Client: The target is the coenzyme Q-binding protein COQ10, a START domain-containing protein from Bilateria, and the binder is a 63-residue minibinder. How does the starting design sit?
Target sequence: MKLAQRAALGYMGGATRTLMRYSMNQMFDVVSEVEHYHKFVPYCKKSQVTSRRPGFLKADLVVGFPPVVESYTSSVTLARPHLVRAVCTEGKLFNHLLTIWKFSPGIHGQPDTCTLDFSVSFEFRSMIHSQMAHVFFSDAVRKNVNSFLVEAQRRYGKESILARRPQIVETS
Starting binder sequence: RRRPTREEVREKFRELSPDQRRAVRQMVEEVSPRGQALVGEFVARGMVEELRRAFLSLFGRFV

In silico complex, binder last:
Amino acid sequence: MKLAQRAALGYMGGATRTLMRYSMNQMFDVVSEVEHYHKFVPYCKKSQVTSRRPGFLKADLVVGFPPVVESYTSSVTLARPHLVRAVCTEGKLFNHLLTIWKFSPGIHGQPDTCTLDFSVSFEFRSMIHSQMAHVFFSDAVRKNVNSFLVEAQRRYGKESILARRPQIVETS
Amino acid sequence: RRRPTREEVREKFRELSPDQRRAVRQMVEEVSPRGQALVGEFVARGMVEELRRAFLSLFGRFV
Repeated sequence: MKLAQRAALGYMGGATRTLMRYSMNQMFDVVSEVEHYHKFVPYCKKSQVTSRRPGFLKADLVVGFPPVVESYTSSVTLARPHLVRAVCTEGKLFNHLLTIWKFSPGIHGQPDTCTLDFSVSFEFRSMIHSQMAHVFFSDAVRKNVNSFLVEAQRRYGKESILARRPQIVETS
Repeated sequence: RRRPTREEVREKFRELSPDQRRAVRQMVEEVSPRGQALVGEFVARGMVEELRRAFLSLFGRFV
């Protein structure tokens, strides 16, 4: 597993590539159904879709590490079964957050597999965040991607290798 | 500024509230050894609440 990180002028970015033993549509459903995030996404306390139309949704999320609690709104673009792209420009934690989830075929001849490409970029608000981001980023990405794998396992059952850690690769 | 000793970190950790100690233990469990060292530095500097906020900003949202 390889992790790639980029930092320029107060921005941090990184990407992972993970082979999932679940179909593109299955993983798309896990990631795109933001209304369920409070049940399985680390630190997510509330997740409510506030508007929805073809290929797009807005959601209000509350995250917490009590007594610290923050809320934000995410604007999500959807292209089933290939893409979930989320943008957040509001909130107190980041000046800008962009996440991109891409799904493509996994193992040749095995339609119940897919390749998940996850990328994230954000702009730091402070020097302390920059220091922590450079040290903790890979841990944060792994924990988050793994939560979606665990949820897929809960929804769809069988995976030939349970609880495998996601593989992180450089994509830029 | 020099890096705090393990003894300095341990002393400051004992001064934390029960809630703060629980939060520090949770963060330590979720990070690599390099991250654990950084957590210790924040504890020694009395900056646990700043650490908690920054931790949430990195671990709390990827959508």

Consultant: Three binder helices and the C-terminal tail cover a largely greasy surface. Binder helix 2 places Ala23, Gln26 and Met27 by target Phe65, while binder Glu30 forms a salt bridge with target Lys143. Helix 3 lays Leu38, Val39 and Phe42 along the target helix containing Met132 and Phe136. Helix 4 carries much of the contact: binder Arg52 and Leu56 meet the target's Phe65 to Val68 stretch, and binder Phe59 lies near target Tyr43 and Lys143. In the tail, binder Phe62 and Val63 reach target strands and neighbouring helices. All of this, structures and binding outcomes alike, is a structure prediction model's reasonable guess; none of it is measured.

Client: Trial 1 is Ala23→Leu, on helix 2. Does it give this binder better affinity for the target than the parent sequence has?

Consultant: No, about equal predicted affinity, so the parent sequence stands. Ala23 touches target Phe65, and Leu23 still does. Around it, binder Arg22 gains Phe65, but binder Met27 and Arg52 lose it. The larger side chain probably just redistributes contact around one aromatic ring.

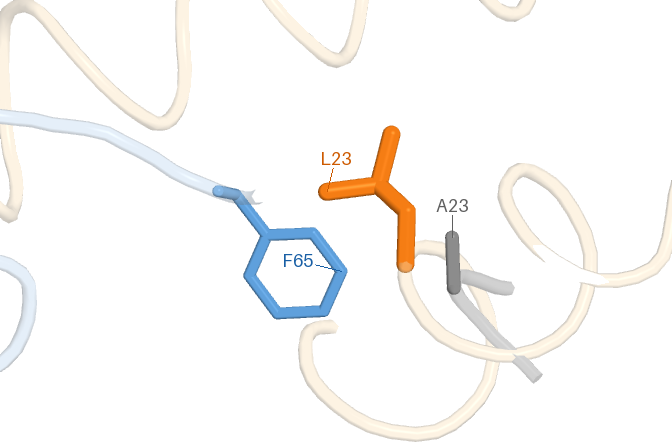
Ala23→Leu beside target Phe65, with the old side chain in gray, the new one in orange and the target residue in blue. The close-ups each come from a single predicted structure, whose polar contacts are dashed; the discussion ignores those that don't recur across predictions.

Client: Trial 2 is Ala54→Tyr, in the middle of helix 4. Does that make the binder stickier to the target?

Consultant: No, about equally sticky by prediction, and the parent sequence is unchanged. Ala54 touches only target Met132. Tyr54 adds Leu93, Phe124, His129, Ala133 and Phe136, and its side chain hydrogen-bonds to the backbone of His129 and Ala133. Meanwhile, binder Phe55 loses target Tyr43, Leu58 loses Met132 and Phe59 loses Phe136. The likely reading is that the big ring's gains are offset by its neighbours' losses.

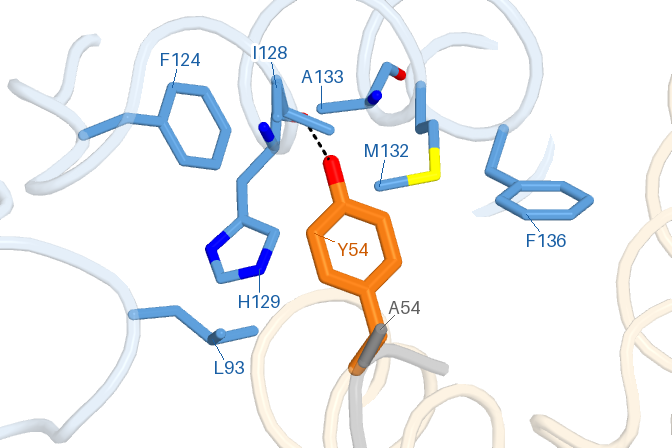
Ala54→Tyr among target Leu93, Phe124, Ile128, His129, Met132, Ala133 and Phe136.

Client: Trial 3 is Ala23→Trp + Phe55→Met + Gly60→Val. Would ordering it give me a better binder than I have now?

Consultant: No, a worse binder is expected, so none of the three is kept. Trp23 still meets only target Phe65. Met55 keeps Phe65 and gains Met132 and Phe136, but gives up Tyr43. Val60 sits against Tyr43 and Val63, where Gly60 makes only slight contact. Elsewhere, binder Glu30 loses its packing against target Lys143. Bulk at 23 and 60 may disturb the fit, but the trial cannot say which change does the harm.

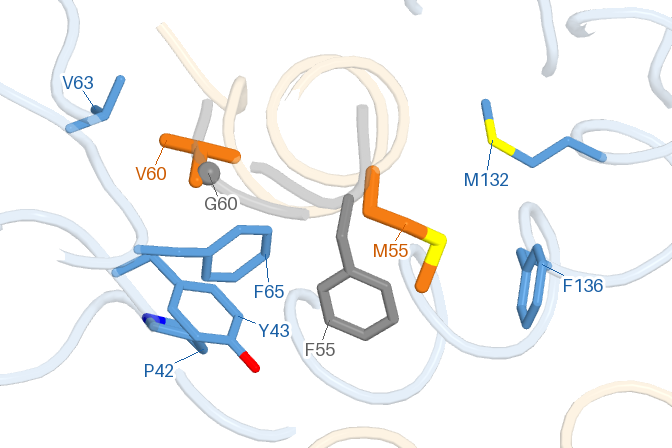
Phe55→Met and Gly60→Val near target Pro42, Tyr43, Val63, Phe65, Met132 and Phe136.

Client: Trial 4 is Val63→Ile, at the very end of the tail. Would it bind the target better or worse than the parent sequence?

Consultant: Neither; the prediction is about the same, and Val63 stays. Val63 touches target Tyr37 and its backbone hydrogen-bonds to Tyr72. Ile63 keeps both and adds target Leu61 and Ala86. The pocket evidently accepts a slightly larger greasy side chain, though the added contact brings no predicted gain here.

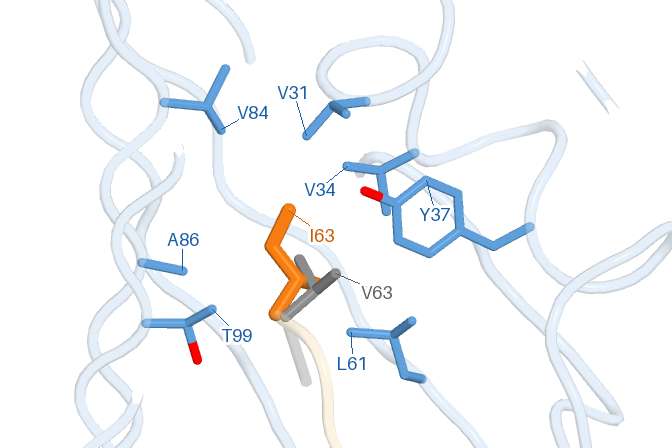
Val63→Ile near target Val31, Val34, Tyr37, Leu61, Val84, Ala86 and Thr99.

Client: Trial 5 is Met27→Val + Val31→His + Phe55→Tyr. Does this give better affinity than the parent sequence has?

Consultant: No, poorer predicted affinity, and the parent sequence stands. Val27 still meets target Phe65, and Tyr55 keeps Tyr43 and Phe65 while adding Met132. His31 keeps Phe136 and gains a hydrogen bond to Asp139. Against that, binder Ser32 loses its backbone hydrogen bond to Asp139, Glu30 loses packing on Lys143 and Leu58 loses Phe136. Those losses may outweigh the new bond, but the blame can't be divided among the three changes.

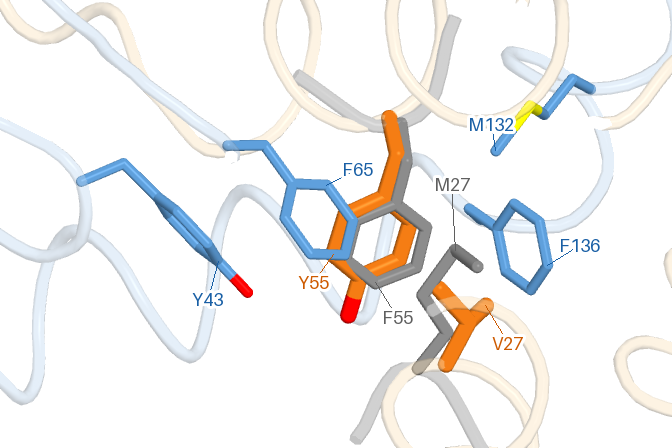
Met27→Val and Phe55→Tyr near target Tyr43, Phe65, Met132 and Phe136.

Client: Trial 6 is Ser32→Tyr + Phe42→Ile + Phe62→Ser. Does it make the binder stickier?

Consultant: No, far less sticky by prediction, and all three are dropped. The model finds no pose it trusts, so there are no new contacts to compare. In the parent sequence, Phe42 meets target Ile128 and Met132, Ser32 makes a backbone hydrogen bond to Asp139, and Phe62 sits among Phe118, Val120, Ala140, Val141 and Asn144. Replacing that last ring with small, polar Ser probably sacrifices much greasy contact, though the other two changes may contribute.

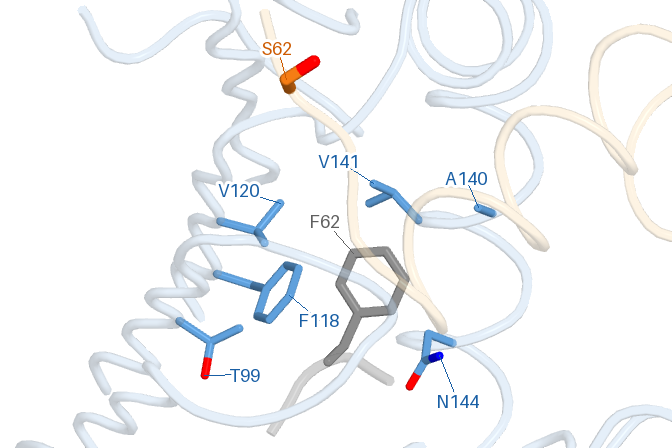
Phe62→Ser, laid onto the earlier design's pose, near target Thr99, Phe118, Val120, Ala140, Val141 and Asn144.

Client: Trial 7 is Gly60→Asn, where helix 4 ends. Would ordering it give me a better binder than I have now?

Consultant: No, a worse binder is predicted, so Gly60 stays. Gly60 lies close to target Pro42, Tyr43 and Val63 with only light contact; Asn60 presses on Val63. The binder's Glu30 loses its salt bridge with target Lys143, and Phe62 swaps target Val120 for Phe148. A plausible reason is that this tight spot has little room for a polar side chain.

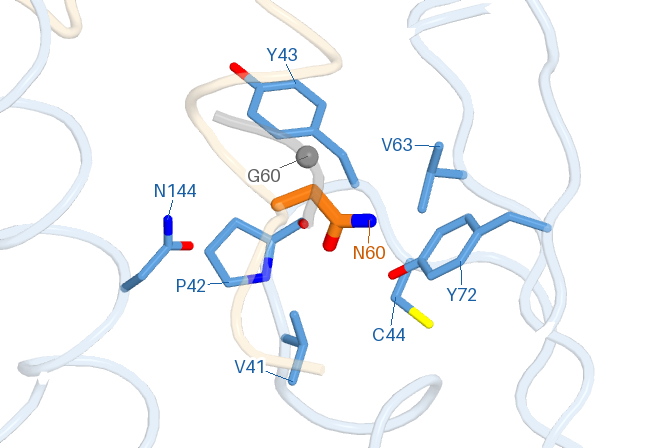
Gly60→Asn near target Val41, Pro42, Tyr43, Cys44, Val63, Tyr72 and Asn144.

Client: Trial 8 is Asp19→Glu + Leu58→Ser + Arg61→Met. Would this variant bind better or worse than the parent sequence?

Consultant: Better, by prediction, and all three changes go into the new parent sequence. Glu19, like Asp19, only grazes target Pro66 and Pro67. Ser58 keeps Phe136 but gives up Phe122, Met132 and Ala133. Met61 exchanges Arg61's contacts with Tyr72 and Leu93 for Val120, Phe122, Phe124 and Phe137, while keeping Phe94 and Leu97. An uncharged, flexible Met probably suits that greasy patch better than a charged Arg, but the gain belongs to the trio.

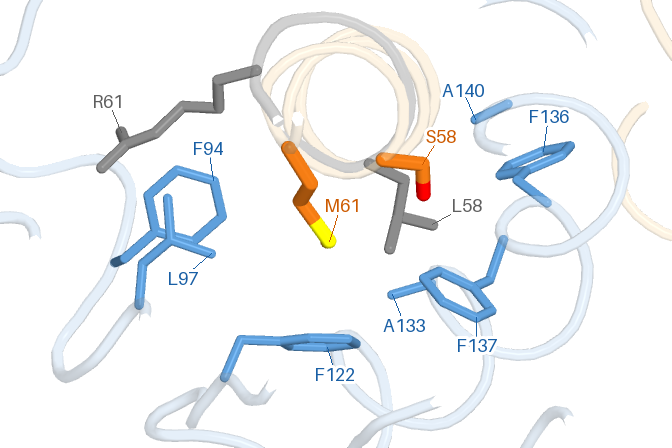
Leu58→Ser and Arg61→Met near target Phe94, Leu97, Phe122, Ala133, Phe136, Phe137 and Ala140.

Client: Trial 9, on that new parent sequence, is Met27→Glu + Arg34→Tyr + Arg52→His. Does it improve affinity?

Consultant: No, far poorer predicted affinity, and the parent sequence holds. No trustworthy pose emerges, so only the lost roles can be described. Met27 touches target Phe65, Arg34 packs against Val135, and Arg52 meets Phe65, Pro67 and Val68 while its side chain hydrogen-bonds to the backbone of Pro66. Putting a charged Glu27 by an aromatic ring is a likely liability, but this trial doesn't isolate it.

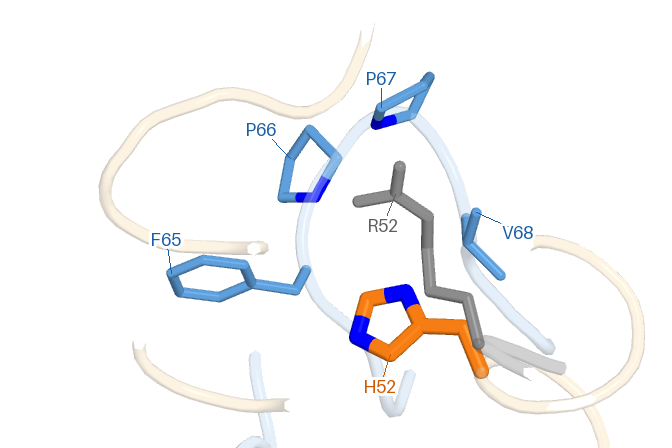
Arg52→His near target Phe65, Pro66, Pro67 and Val68.

Client: Trial 10 is Glu30→Lys + Phe42→Tyr + Leu51→Val. Does it make the binder stickier?

Consultant: No, less sticky by prediction, so the parent sequence is unchanged. Glu30 has a salt bridge with target Lys143 and a hydrogen bond to Tyr43. Lys30 loses both and merely grazes those residues. Tyr42 still touches Met132, and Val51 still touches Phe136. Two positive charges facing each other at 30 and target 143 are a natural suspect, though the three changes are tested together.

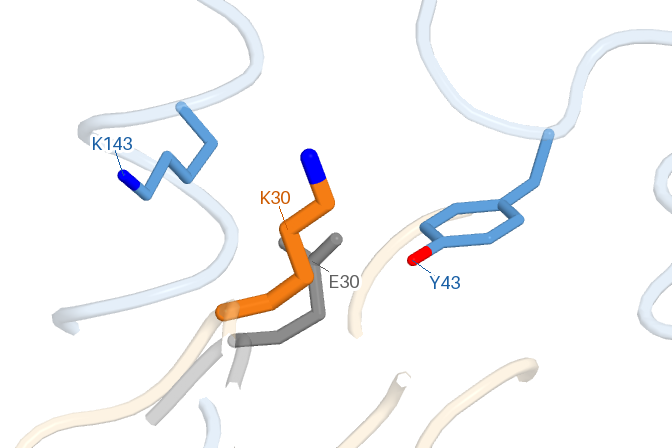
Glu30→Lys near target Tyr43 and Lys143.

Client: Trial 11 is Glu30→Gln + Val31→Asn + Arg52→Val. Would ordering it give me a better binder?

Consultant: No, a far worse binder is predicted, and nothing is carried forward. Again the model settles on no reliable pose. Gln30 has no charge to pair with target Lys143, Asn31 puts a polar group where Val31 meets Phe136, and Val52 cannot make the side-chain hydrogen bond that Arg52 makes to the backbone of Pro66. Each is a plausible cost; their shares are unknown.

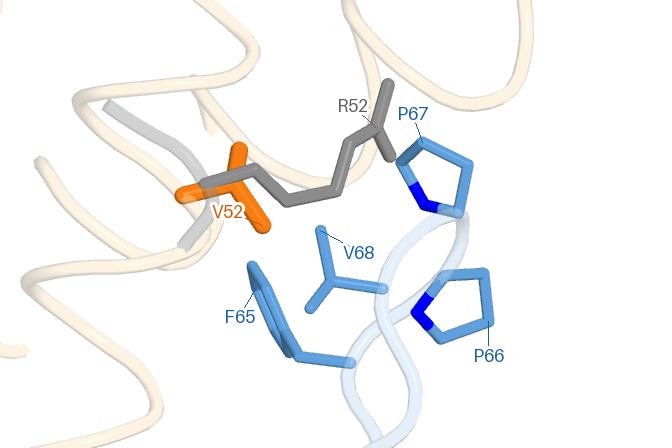
Arg52→Val near target Phe65, Pro66, Pro67 and Val68.

Client: Trial 12 is Arg52→His alone. Would it bind better or worse than the parent sequence?

Consultant: Better, by prediction, and His52 joins the parent sequence. His52 keeps target Phe65 and Val68 but leaves Pro67, and its side chain now hydrogen-bonds to the backbone of Phe65 rather than Pro66. Binder Glu19 picks up Pro67, and Gln26 packs against Tyr43. A smaller aromatic side chain that still hydrogen-bonds seems to suit this edge. Since His52 does well alone, trial 9's failure more likely stems from its other changes.

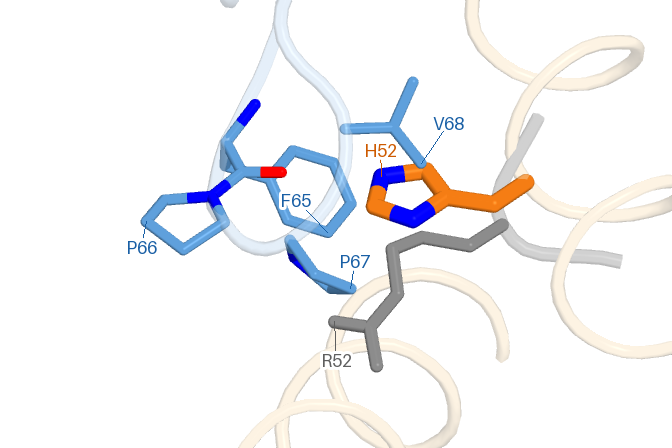
Arg52→His, tested alone, near target Phe65, Pro66, Pro67 and Val68.

Client: Trial 13 is Phe42→Tyr + Leu56→Asn + Phe59→Arg. Does this give better affinity than the parent sequence has?

Consultant: No, far poorer predicted affinity, and all three are rejected. Tyr42 gains a hydrogen bond to target Gln131 but loses packing on Ile128 and Met132. Asn56 keeps Gly64 and loses Phe65 and Val68. Arg59 keeps Tyr43 but loses Ala140, Lys143 and the backbone hydrogen bond to Asn144. Exchanging greasy side chains for polar or charged ones probably strips the interface, with Arg59 also bringing positive charge near Lys143.

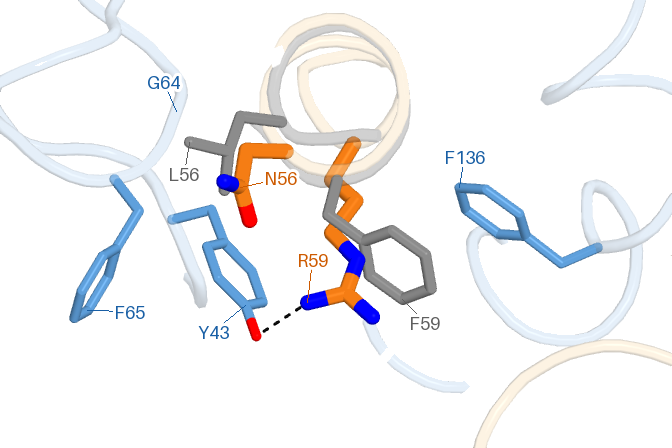
Leu56→Asn and Phe59→Arg near target Tyr43, Gly64, Phe65 and Phe136, with the old binder laid onto the new pose.

Client: Trial 14 is Glu50→Ile, on helix 4. Does it make the binder stickier?

Consultant: No, less sticky by prediction, so Glu50 remains. Both Glu50 and Ile50 touch target Met132. Binder Leu38 gains Met132 and Ser32 regains its backbone hydrogen bond to Asp139, while Met47 loses Met132 and Met27 loses Phe136. These contacts don't explain the drop.

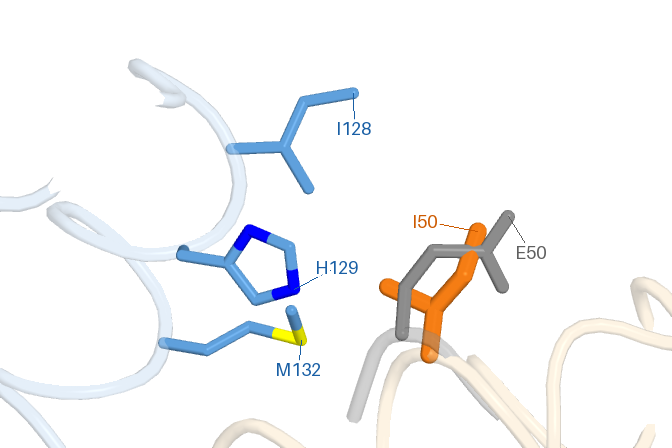
Glu50→Ile near target Ile128, His129 and Met132.

Client: Trial 15 is Ala54→Leu. Would ordering it give me a better binder than I have now?

Consultant: No, a worse binder is predicted, and Ala54 stays. Leu54 gains target Phe124, Met127, Ala133 and Phe136 but leaves Met132, which binder Met47 and Glu50 lose too. Here bulk may displace its neighbours. Tyr54 comes out even in trial 2, on an earlier parent sequence, so size at 54 offers no predicted benefit either way.

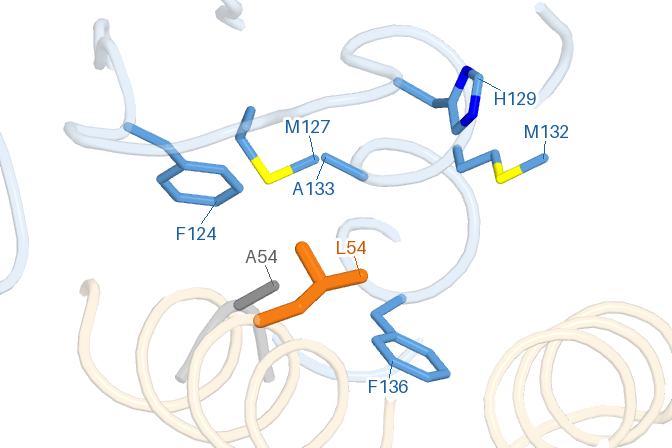
Ala54→Leu near target Phe124, Met127, His129, Met132, Ala133 and Phe136.

Client: Trial 16 is Leu38→Asp + Glu50→Met + Phe62→Ile. Would this variant bind better or worse than the parent sequence?

Consultant: Far worse, by prediction, and the parent sequence stands. There is no dependable pose. Leu38 touches target Val135, and Phe62 now fits among Tyr37, Val41, Cys44, Leu61, Val63 and Phe148, with a backbone hydrogen bond to Trp101. A charged Asp38 on a greasy surface and the loss of the ring at 62 are both plausible causes; the trial can't separate them.

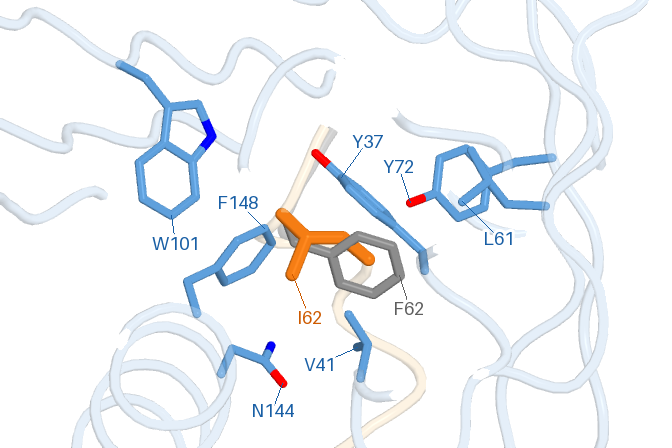
Phe62→Ile near target Tyr37, Val41, Leu61, Tyr72, Trp101, Asn144 and Phe148.

Client: Trial 17 is Glu19→Asp + His52→Arg + Ser58→Leu. Does it improve affinity?

Consultant: No, far poorer predicted affinity, so Glu19, His52 and Ser58 stay. Asp19 only grazes the prolines, and Arg52 returns to target Pro67 and the backbone of Pro66. Leu58 gains Phe122, His129, Met132, Ala133 and Phe136 but gives up Ser58's side-chain hydrogen bond to the backbone of Ala133. More contact evidently isn't enough. The larger Leu may crowd the interface, though the three reversals are tested together.

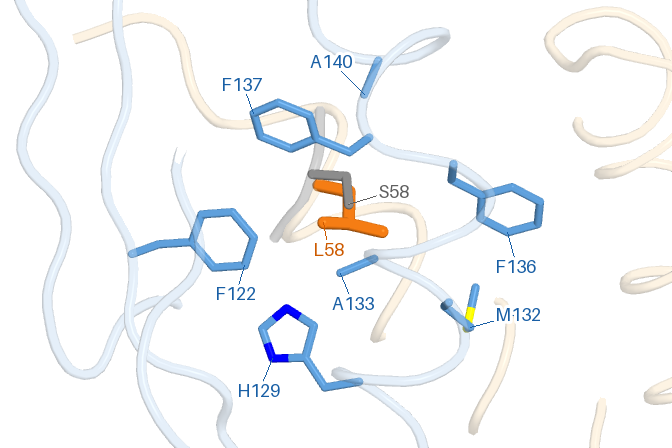
Ser58→Leu near target Phe122, His129, Met132, Ala133, Phe136, Phe137 and Ala140.

Client: Trial 18 is Arg53→Gln + Leu56→Ile + Val63→Leu. Does it make the binder stickier?

Consultant: Yes, stickier by prediction, and all three enter the parent sequence. Gln53 trades a salt bridge with target Glu70 for a hydrogen bond to His129, keeping Val68. Ile56 keeps Gly64, Phe65 and Val68 and adds Val63 and Glu70. Leu63 keeps Val34, Tyr37, Leu61 and Ala86, adds Val76 and gains a backbone hydrogen bond to Ser74. Better greasy packing at 56 and 63 probably helps, but the credit is shared.

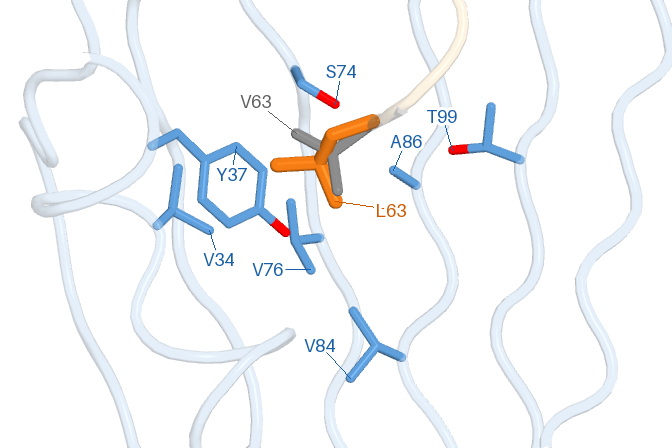
Val63→Leu near target Val34, Tyr37, Ser74, Val76, Val84, Ala86 and Thr99.

Client: Which design is best overall, then?

Consultant: The parent sequence after trial 18, predicted to bind far better than the starting design. It carries Asp19→Glu, Arg52→His, Arg53→Gln, Leu56→Ile, Leu58→Ser, Arg61→Met and Val63→Leu.
Final binder sequence: RRRPTREEVREKFRELSPEQRRAVRQMVEEVSPRGQALVGEFVARGMVEELHQAFISSFGMFL

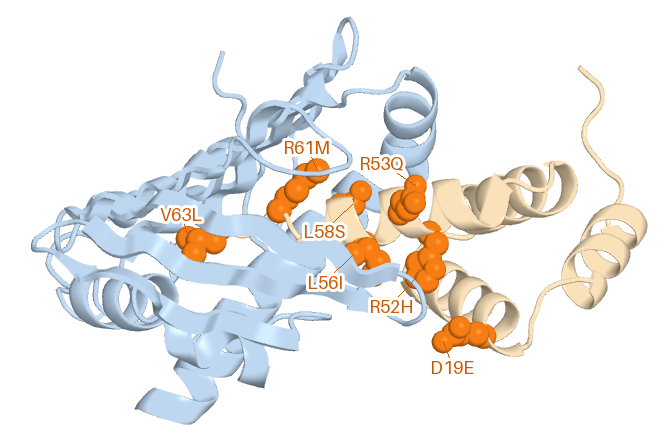
The whole final complex, with the target in pale blue, the binder in pale orange and the side chains that differ from the start as orange spheres.

Client: What does this target want from a binder?

Consultant: The predictions favor a greasy tail anchored by Phe62: both replacements, Ser and Ile, sit in trials that fail badly, though never alone. Position 63 suits an aliphatic side chain; Ile matches Val, and Leu belongs to a winning trio. Met61 suits the neighbouring aromatic patch, again on shared evidence.

On helix 4, His52 has the clearest support, since it improves the prediction by itself. An aliphatic residue at 56 and an aromatic at 59 look sensible, as Asn56 and Arg59 appear together in a failure. Ser58 is favored over Leu, but only within combinations. Keep Gly60, because Asn is worse alone and Val is in a losing trio. Keep Ala54 and Glu50 too: Leu54 and Ile50 each do worse alone, the latter for no clear reason.

On helix 2, Glu30 answers target Lys143, and both Lys and Gln there appear in losing trials. Ala23 needs no enlargement, since Leu brings no gain. Met27 and, on helix 3, Leu38 and Phe42 are best left greasy, though every change at those positions comes with others.

Above all, avoid putting charge or polarity against greasy target surface without a partner for it, and don't count added contacts as added affinity. Trials 2, 15 and 17 all gain contacts around the changed side chain, and none is predicted to bind better.